The target is a histidine kinase from Croceicoccus.

Target sequence: MTEQTTDSAETAKLRHEMRNLEAQIEMLCRLLSEGAERLEQIVADDCAPERREEAMKTARRLRRATETSRSIGD

Starting binder: MSAREAAKLVVDALRRAAELAKRSKTKAAVRVLRRLSRGLERLIEMLARGASLDELEDAIEALAEEFERIVEELEEEIEEEEEEEEA

A model of the two together, with the target as the first chain:
């Protein structure tokens, strides 16, 4: 009995978890970059009223991504 | 410092954290990015509700300091990991 199929299954599971972690990091990095650009625009325009709707959408996406990732990860 | 200067520090810390997280690819990096997302969400929400930069100057400065510390912690963790791998 020299079969080692459990090592192969564990390796595949670890690779899947790693890809999932990389996807979360890429998503969060993209979202943070969008938020940083939004903050720069708001500051440049001295909080112009026309930017409020887009700023609220950005804040909502940041909040939603944080809640979704936390719920899934733990 | 001014609100504009503090906001630039926030953006710089966010960009640095993103670079580090892509390099480390760890659960700790995900937790760091989530903490930064919550802080950024709160700041943008306050600005969206009509708070002026002058009213938020202290909050922006505090956030920049917090973000810089969080990034420093992540940098230290990555440096320790790289030394172990190199040896």
């Amino acid at each position: 009995m020299t079969e080692q199929t459990t090592d192969s299954a564990e390796t595949a599971k670890l690779r899947h978890e790693m890809r999932n972690l990389e996807a979360q990091i890429e998503m969060l990095c993209r979202l943070l970059s969008e938020g940083a650009e939004r903050l720069e625009q708001i500051v440049a325009d001295d909080c112009a009223p026309e930017r409020r709707e887009e700023a609220m959408k950005t804040a909502r996406r940041l909040r939603r991504a944080t809640e979704t990732s936390r719920s899934i990860g733990d | 410092m001014s609100a504009r200067e503090a906001a630039k520090l926030v953006v710089d810390a966010l960009r640095r954290a993103a670079e580090l997280a892509k390099r480390s690819k760890t659960k700790a990096a995900v937790r760091v990015l989530r903490r930064l997302s919550r802080g950024l969400e709160r700041l943008i929400e306050m600005l969206a509700r009509g708070a002026s930069l002058d009213e938020l100057e202290d909050a922006i400065e505090a956030l920049a300091e917090e973000f810089e510390r969080i990034v420093e912690e992540l940098e230290e963790e990555i440096e320790e990991e790289e030394e172990e791998e190199e040896a």

All structures and outcomes here are computational predictions, and none comes from an experiment.

What happens to predicted affinity when L47F is introduced into the binder? It rises sharply. Leu47, on the binder's second helix, touches only the target's Ile42. Phenylalanine keeps that contact and reaches the target's Cys47, Ala48, Arg51, Arg52 and Ala55, where a loop meets a helix. The broad ring probably covers nonpolar surface, including the arginines' hydrocarbon stems, that leucine leaves open. This variant becomes the baseline.

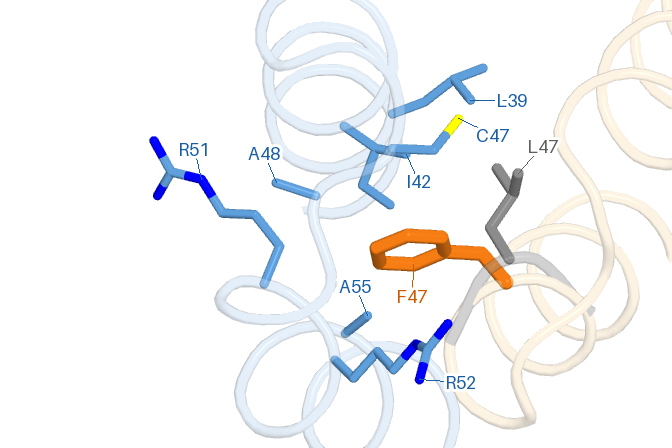
L47F is shown with the old side chain in gray, the new one in orange, and target residues including Ile42, Cys47 and Arg52 in blue. Throughout, dashed lines are the polar contacts of just the one model drawn; the description keeps to bonds found in a majority of the models.

Does K25P raise, lower or preserve predicted binding? It preserves it. Lys25 sits in the loop between the binder's first two helices, against the target's Met18 and Glu22. Proline touches the same residues, which suggests that the positive charge contributes little here. The baseline is unchanged.

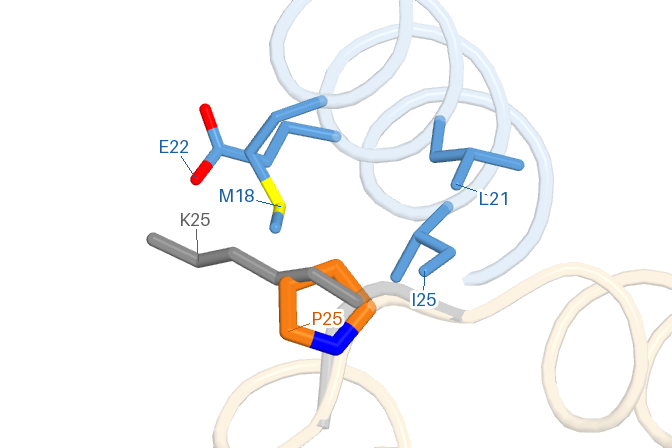
K25P is shown beside the target's Met18 and Glu22.

Is the K25Y variant predicted to bind more strongly or more weakly than the baseline? Neither, it is about on par. Tyrosine keeps the loop's contacts with the target's Met18 and Glu22, reaches its Ile25 and forms a hydrogen bond to its Glu26. These additions bring no clear benefit, so Lys25 stays.

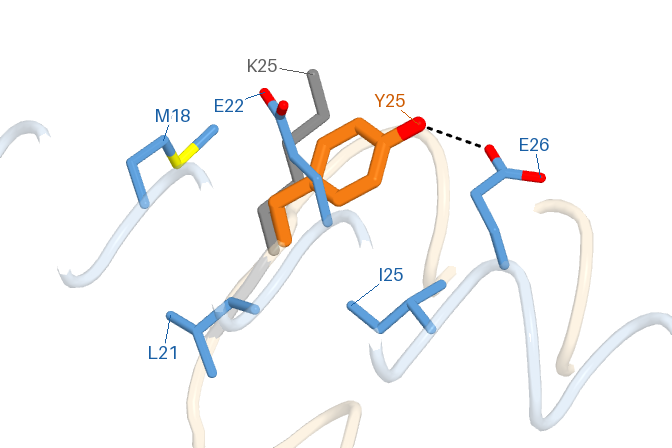
K25Y is shown with the target's Met18, Glu22, Ile25 and Glu26.

Is I44A expected to weaken or strengthen binding? It weakens it. Ile44, on the binder's second helix, lies against the target's Gly35, Arg38, Ala55 and Ala59. Alanine retains only Ala55 and Ala59, and the binder's nearby Leu40 loses the target's Leu62. A methyl group is probably too small to fill this space between target helices, and Ile44 is kept.

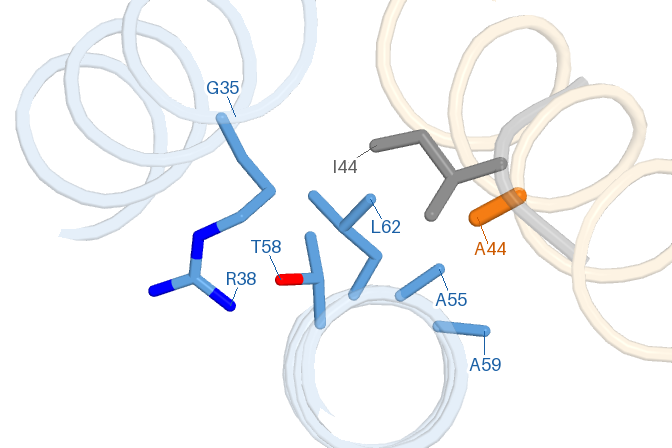
I44A is shown among the target's Gly35, Arg38, Ala55 and Ala59.

How does predicted affinity respond to F47L+A48G? It falls. Leucine at binder position 47 again reaches only the target's Ile42, while glycine barely grazes the target's Ala55 and Met56, which the binder's Ala48 rests against. Glycine also tends to destabilize helices, but losing the ring could explain the decline by itself. Neither substitution is adopted.

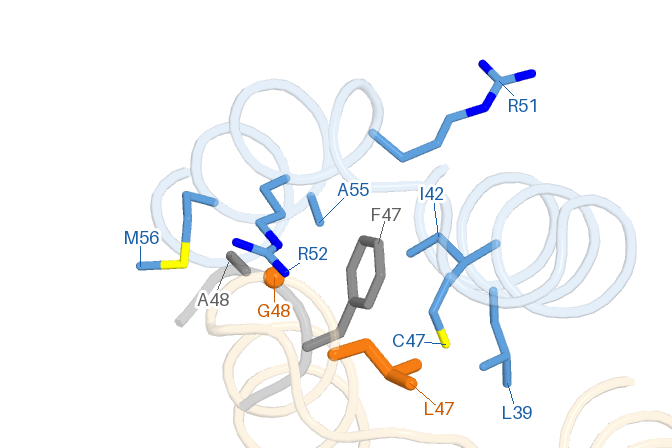
F47L+A48G is shown near the target's Ile42, Arg52, Ala55 and Met56.

Is predicted binding raised, lowered or preserved by F47Y? It is preserved. Tyrosine covers the same target residues as the binder's Phe47 and adds hydrogen bonds to the backbone of the target's Ala48 and Arg51. The shared ring seems to be what matters, and the new bonds may only repay the cost of taking a hydroxyl out of water. The baseline keeps Phe47.

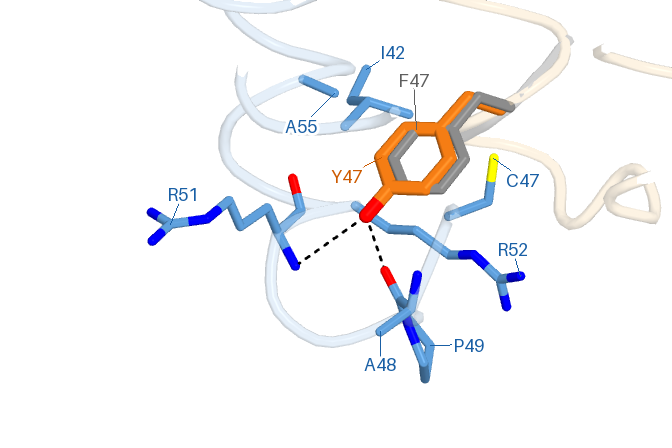
F47Y is shown with the target's Ile42, Cys47, Ala48, Arg51 and Arg52.

Is the A48E variant a stronger or weaker binder in the model? Weaker. Like the binder's Ala48, glutamate rests on the target's Ala55 and Met56, and it adds a hydrogen bond to the Met56 backbone. However, the binder's Ile44 loses the target's Gly35. A larger, charged group may sit poorly on this nonpolar patch and shift the helix, so alanine remains.

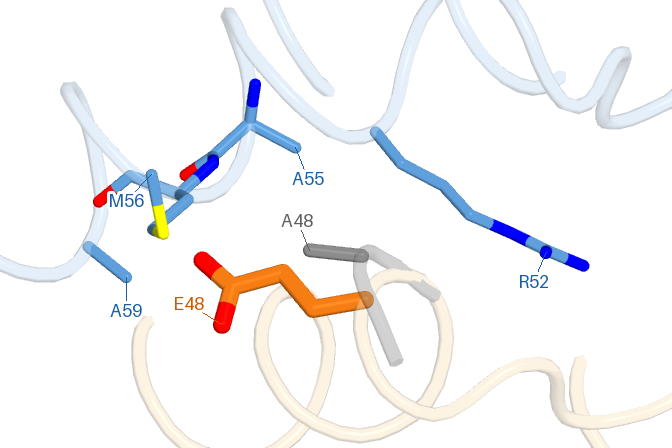
A48E is shown beside the target's Ala55 and Met56.

Does R4W+F47L weaken or strengthen predicted binding? It weakens it greatly. In the baseline, Arg4 on the binder's first helix leans on the target's Val43, and Phe47 covers the patch around the target's Ile42. The variant cannot be placed reliably on the target, so there are no new contacts to interpret. Leucine at 47 is already unfavorable, which leaves the tryptophan's share uncertain. Both substitutions are dropped.

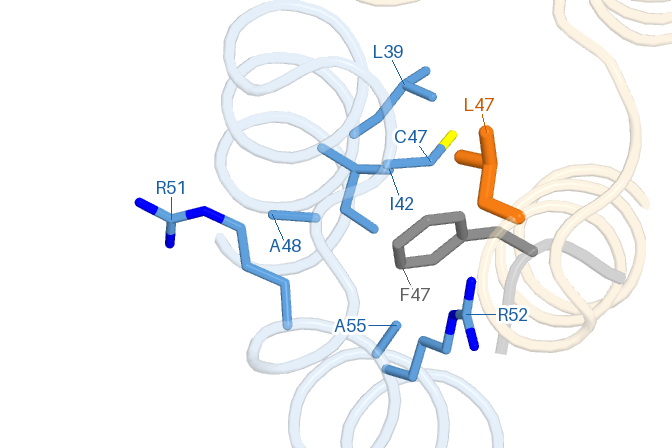
F47L is shown with the target's Ile42, Cys47, Arg52 and Ala55.

What does I60L do to predicted affinity? Affinity holds steady. Ile60, on the binder's third helix, touches the target's Leu39, and leucine does the same. The two side chains match in size and nonpolar character, so this contact appears indifferent to where they branch. The baseline retains Ile60.

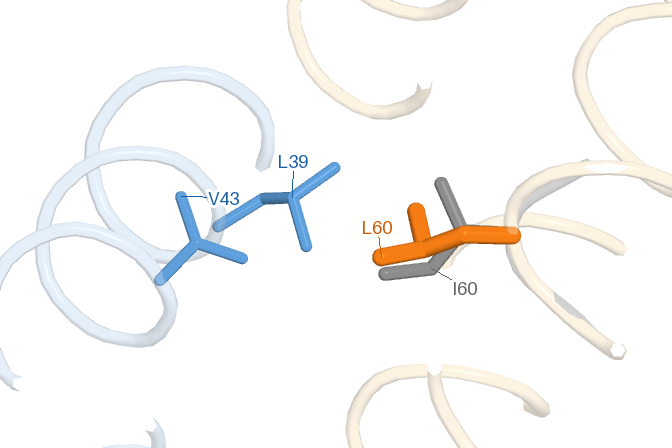
I60L is shown near the target's Leu39 and Val43.

Would V30M be expected to raise, lower or preserve binding? It raises it. Val30, early in the binder's second helix, contacts the target's Gln24 and Ile25. Methionine keeps those and extends to the target's Leu21, Leu28 and Ser69. Its long, flexible side chain probably fills a largely nonpolar area that valine cannot span, outweighing a few contacts lost elsewhere. Met30 joins Phe47 in the baseline.

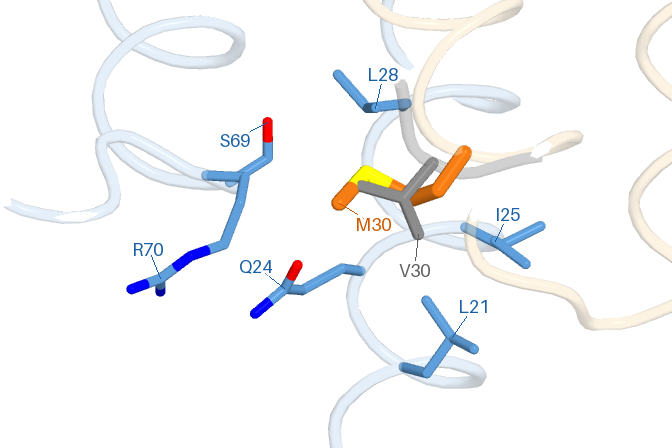
V30M is shown among the target's Leu21, Gln24, Ile25, Leu28 and Ser69.

Compared with the baseline, is E45R+F47R predicted to be stronger or weaker? Weaker. On the binder's second helix, Arg45 still touches the target's Met56 but brings a positive charge close to its Arg63. The binder's Arg47 contacts the target's Ile42 and bonds to its backbone, yet gives up the ring's other contacts and lies near the target's Arg52. Repulsion and lost packing are both plausible causes, and their shares cannot be separated. The baseline stands.

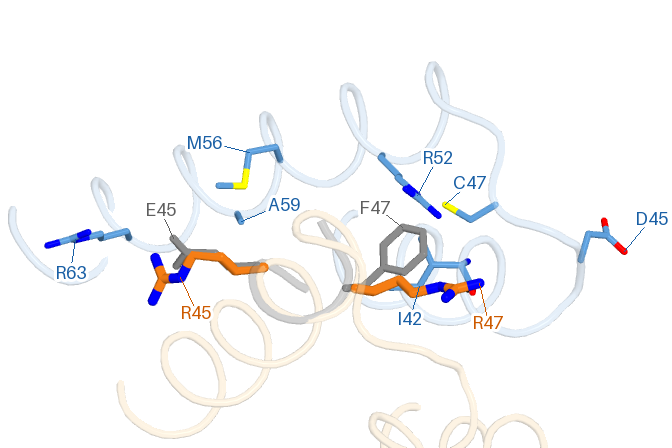
E45R+F47R is shown with the target's Ile42, Arg52, Met56 and Arg63.

In the model, does L14F weaken or strengthen binding? It weakens it. Leu14, on the binder's first helix, meets the target's Leu32. Phenylalanine adds the target's Cys29, Ser33 and Ala36, so the contacts do not explain the decline. The rigid ring may crowd a space that suits leucine, and Leu14 is retained.

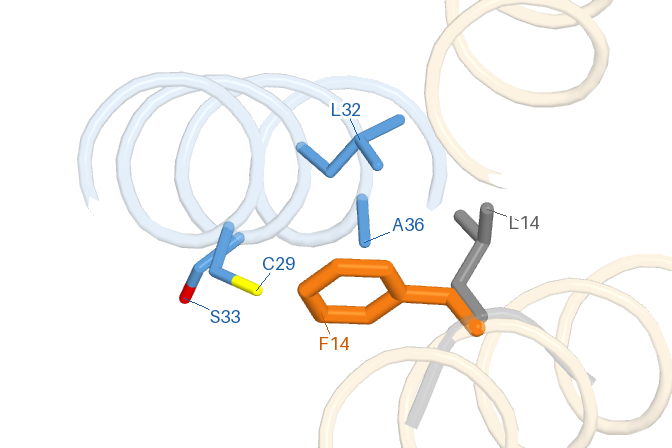
L14F is shown against the target's Cys29, Leu32, Ser33 and Ala36.

What happens to computed affinity with K25Y+F47W? It falls. In the binder's loop, tyrosine trades lysine's salt bridge with the target's Glu22 for a hydrogen bond to its Glu26. Tryptophan keeps most of Phe47's contacts but loses the target's Ala48, while the binder's Leu53 and Leu56 both lose the target's Cys47. Because K25Y alone is neutral on an earlier baseline, the bulkier ring is the likelier cause, though it is not tested separately. Neither is carried forward.

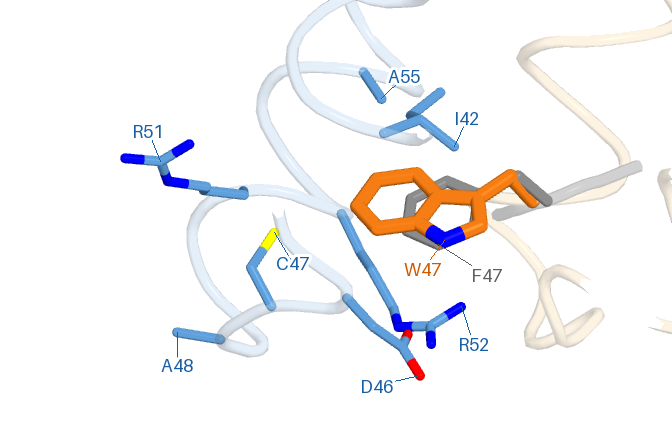
F47W is shown with the target's Ile42, Cys47, Ala48 and Arg52.

Does A18I+I44L raise, lower or preserve modelled binding? It raises it. On the binder's first helix, Ala18 touches only the target's Cys29, whereas isoleucine also reaches its Leu32 and Ser33. On the second helix, Leu44 keeps the target's Ala55 and exchanges Gly35 and Ala59 for Arg38 and Thr58. The binder's Arg15 also gains a salt bridge with the target's Glu40. Better nonpolar fit at either site could be responsible, so the credit belongs to the pair, and both enter the baseline.

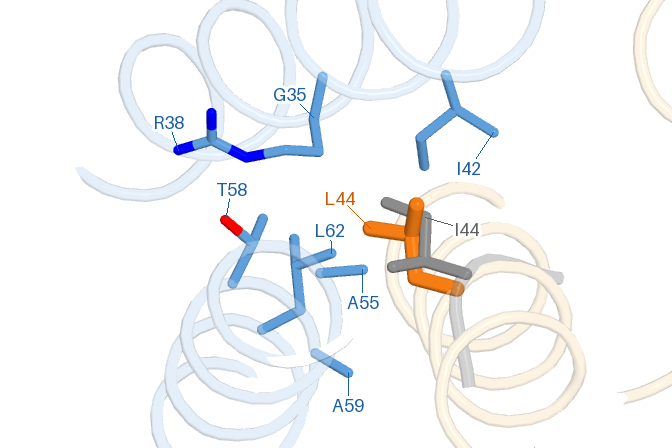
I44L is shown among the target's Gly35, Arg38, Ala55, Thr58 and Ala59.

Is L40F+F47N expected to give a stronger or weaker binder? A much weaker one. Phenylalanine at 40, on the binder's second helix, keeps the target's Gly35 but leaves its Leu62 for Ala36 and Leu39. Small, polar asparagine at 47 retains only the target's Ile42. The binder's Arg4 also loses its bonds to the target's Ala44 and Asp46. Removing the ring at 47 probably costs a good deal, but the effect of Phe40 is not isolated. The baseline is unchanged.

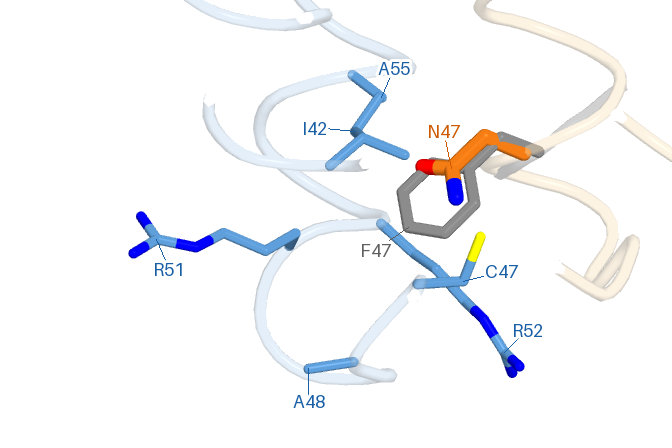
F47N is shown near the target's Ile42, Cys47, Arg52 and Ala55.

Is binding predicted to weaken or strengthen with L44R? It weakens sharply. The binder's Leu44 nestles against the target's Arg38, Ala55 and Thr58, but the arginine variant has no dependable modelled position on the target. A long, charged side chain would probably be hard to bury here, especially beside Arg38. Leu44 stays.

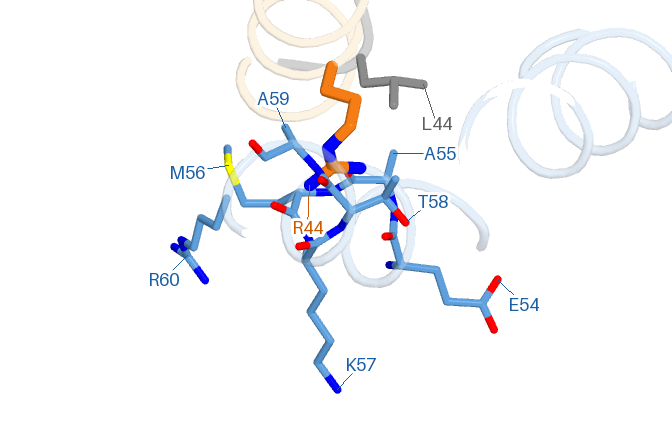
L44R is shown with the variant laid onto the earlier design's pose, near the target's Ala55, Thr58 and Ala59.

What happens to predicted affinity when K27R is introduced? It holds steady. Lys27, near the start of the binder's second helix, only brushes the target's Leu21. Arginine keeps the charge and makes similarly faint contact with the target's Glu17, Leu21 and Gly73. This position seems too peripheral for such a conservative change to matter, and lysine is kept.

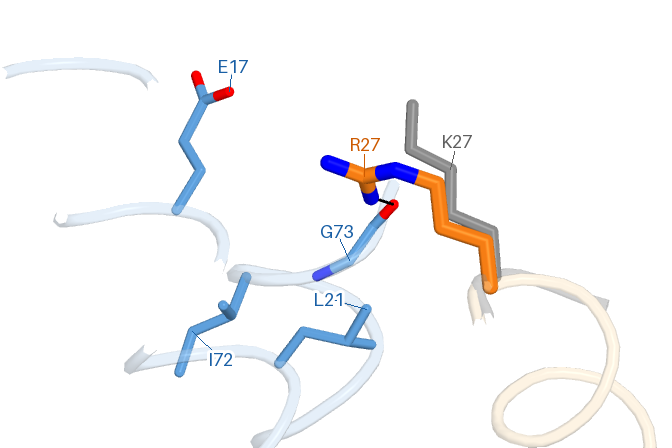
K27R is shown near the target's Glu17, Leu21 and Gly73.

The best design overall carries A18I+V30M+I44L+L47F. It is predicted to bind far better than the starting binder, and its interface is modelled with confidence.

Final binder: MSAREAAKLVVDALRRAIELAKRSKTKAAMRVLRRLSRGLERLLEMFARGASLDELEDAIEALAEEFERIVEELEEEIEEEEEEEEA

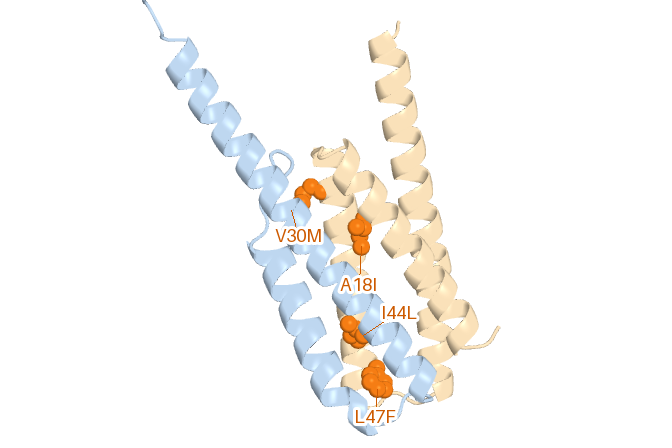
The final complex is shown with the target in pale blue, the binder in pale orange, and side chains that differ from the start as orange spheres.

For this target, the predictions favor well-fitted nonpolar side chains along the binder's first two helices. The clearest preference is at binder position 47, for phenylalanine or tyrosine over the target's Ile42, Cys47, Arg51, Arg52 and Ala55. Position 44 favors leucine or isoleucine near the target's Ala55, and position 30 favors methionine reaching its Leu21 and Leu28. Isoleucine at 18 is supported only together with Leu44. Around this core, the final model has salt bridges from the binder's Arg4 to the target's Asp46, from Arg15 to Glu40, and from Glu41 and Glu45 to Arg63, though none is tested alone. Binder positions 25, 27 and 60 tolerate the substitutions tried singly.

The predictions argue against alanine or arginine at binder position 44, leucine at 47, phenylalanine at 14 and glutamate at 48. Arginine, asparagine and tryptophan at 47 also look unfavorable, although each is seen only with another substitution. Extra contacts or hydrogen bonds do not guarantee a predicted gain, and the favored side chains appear to be those that match the size and nonpolar character of their site.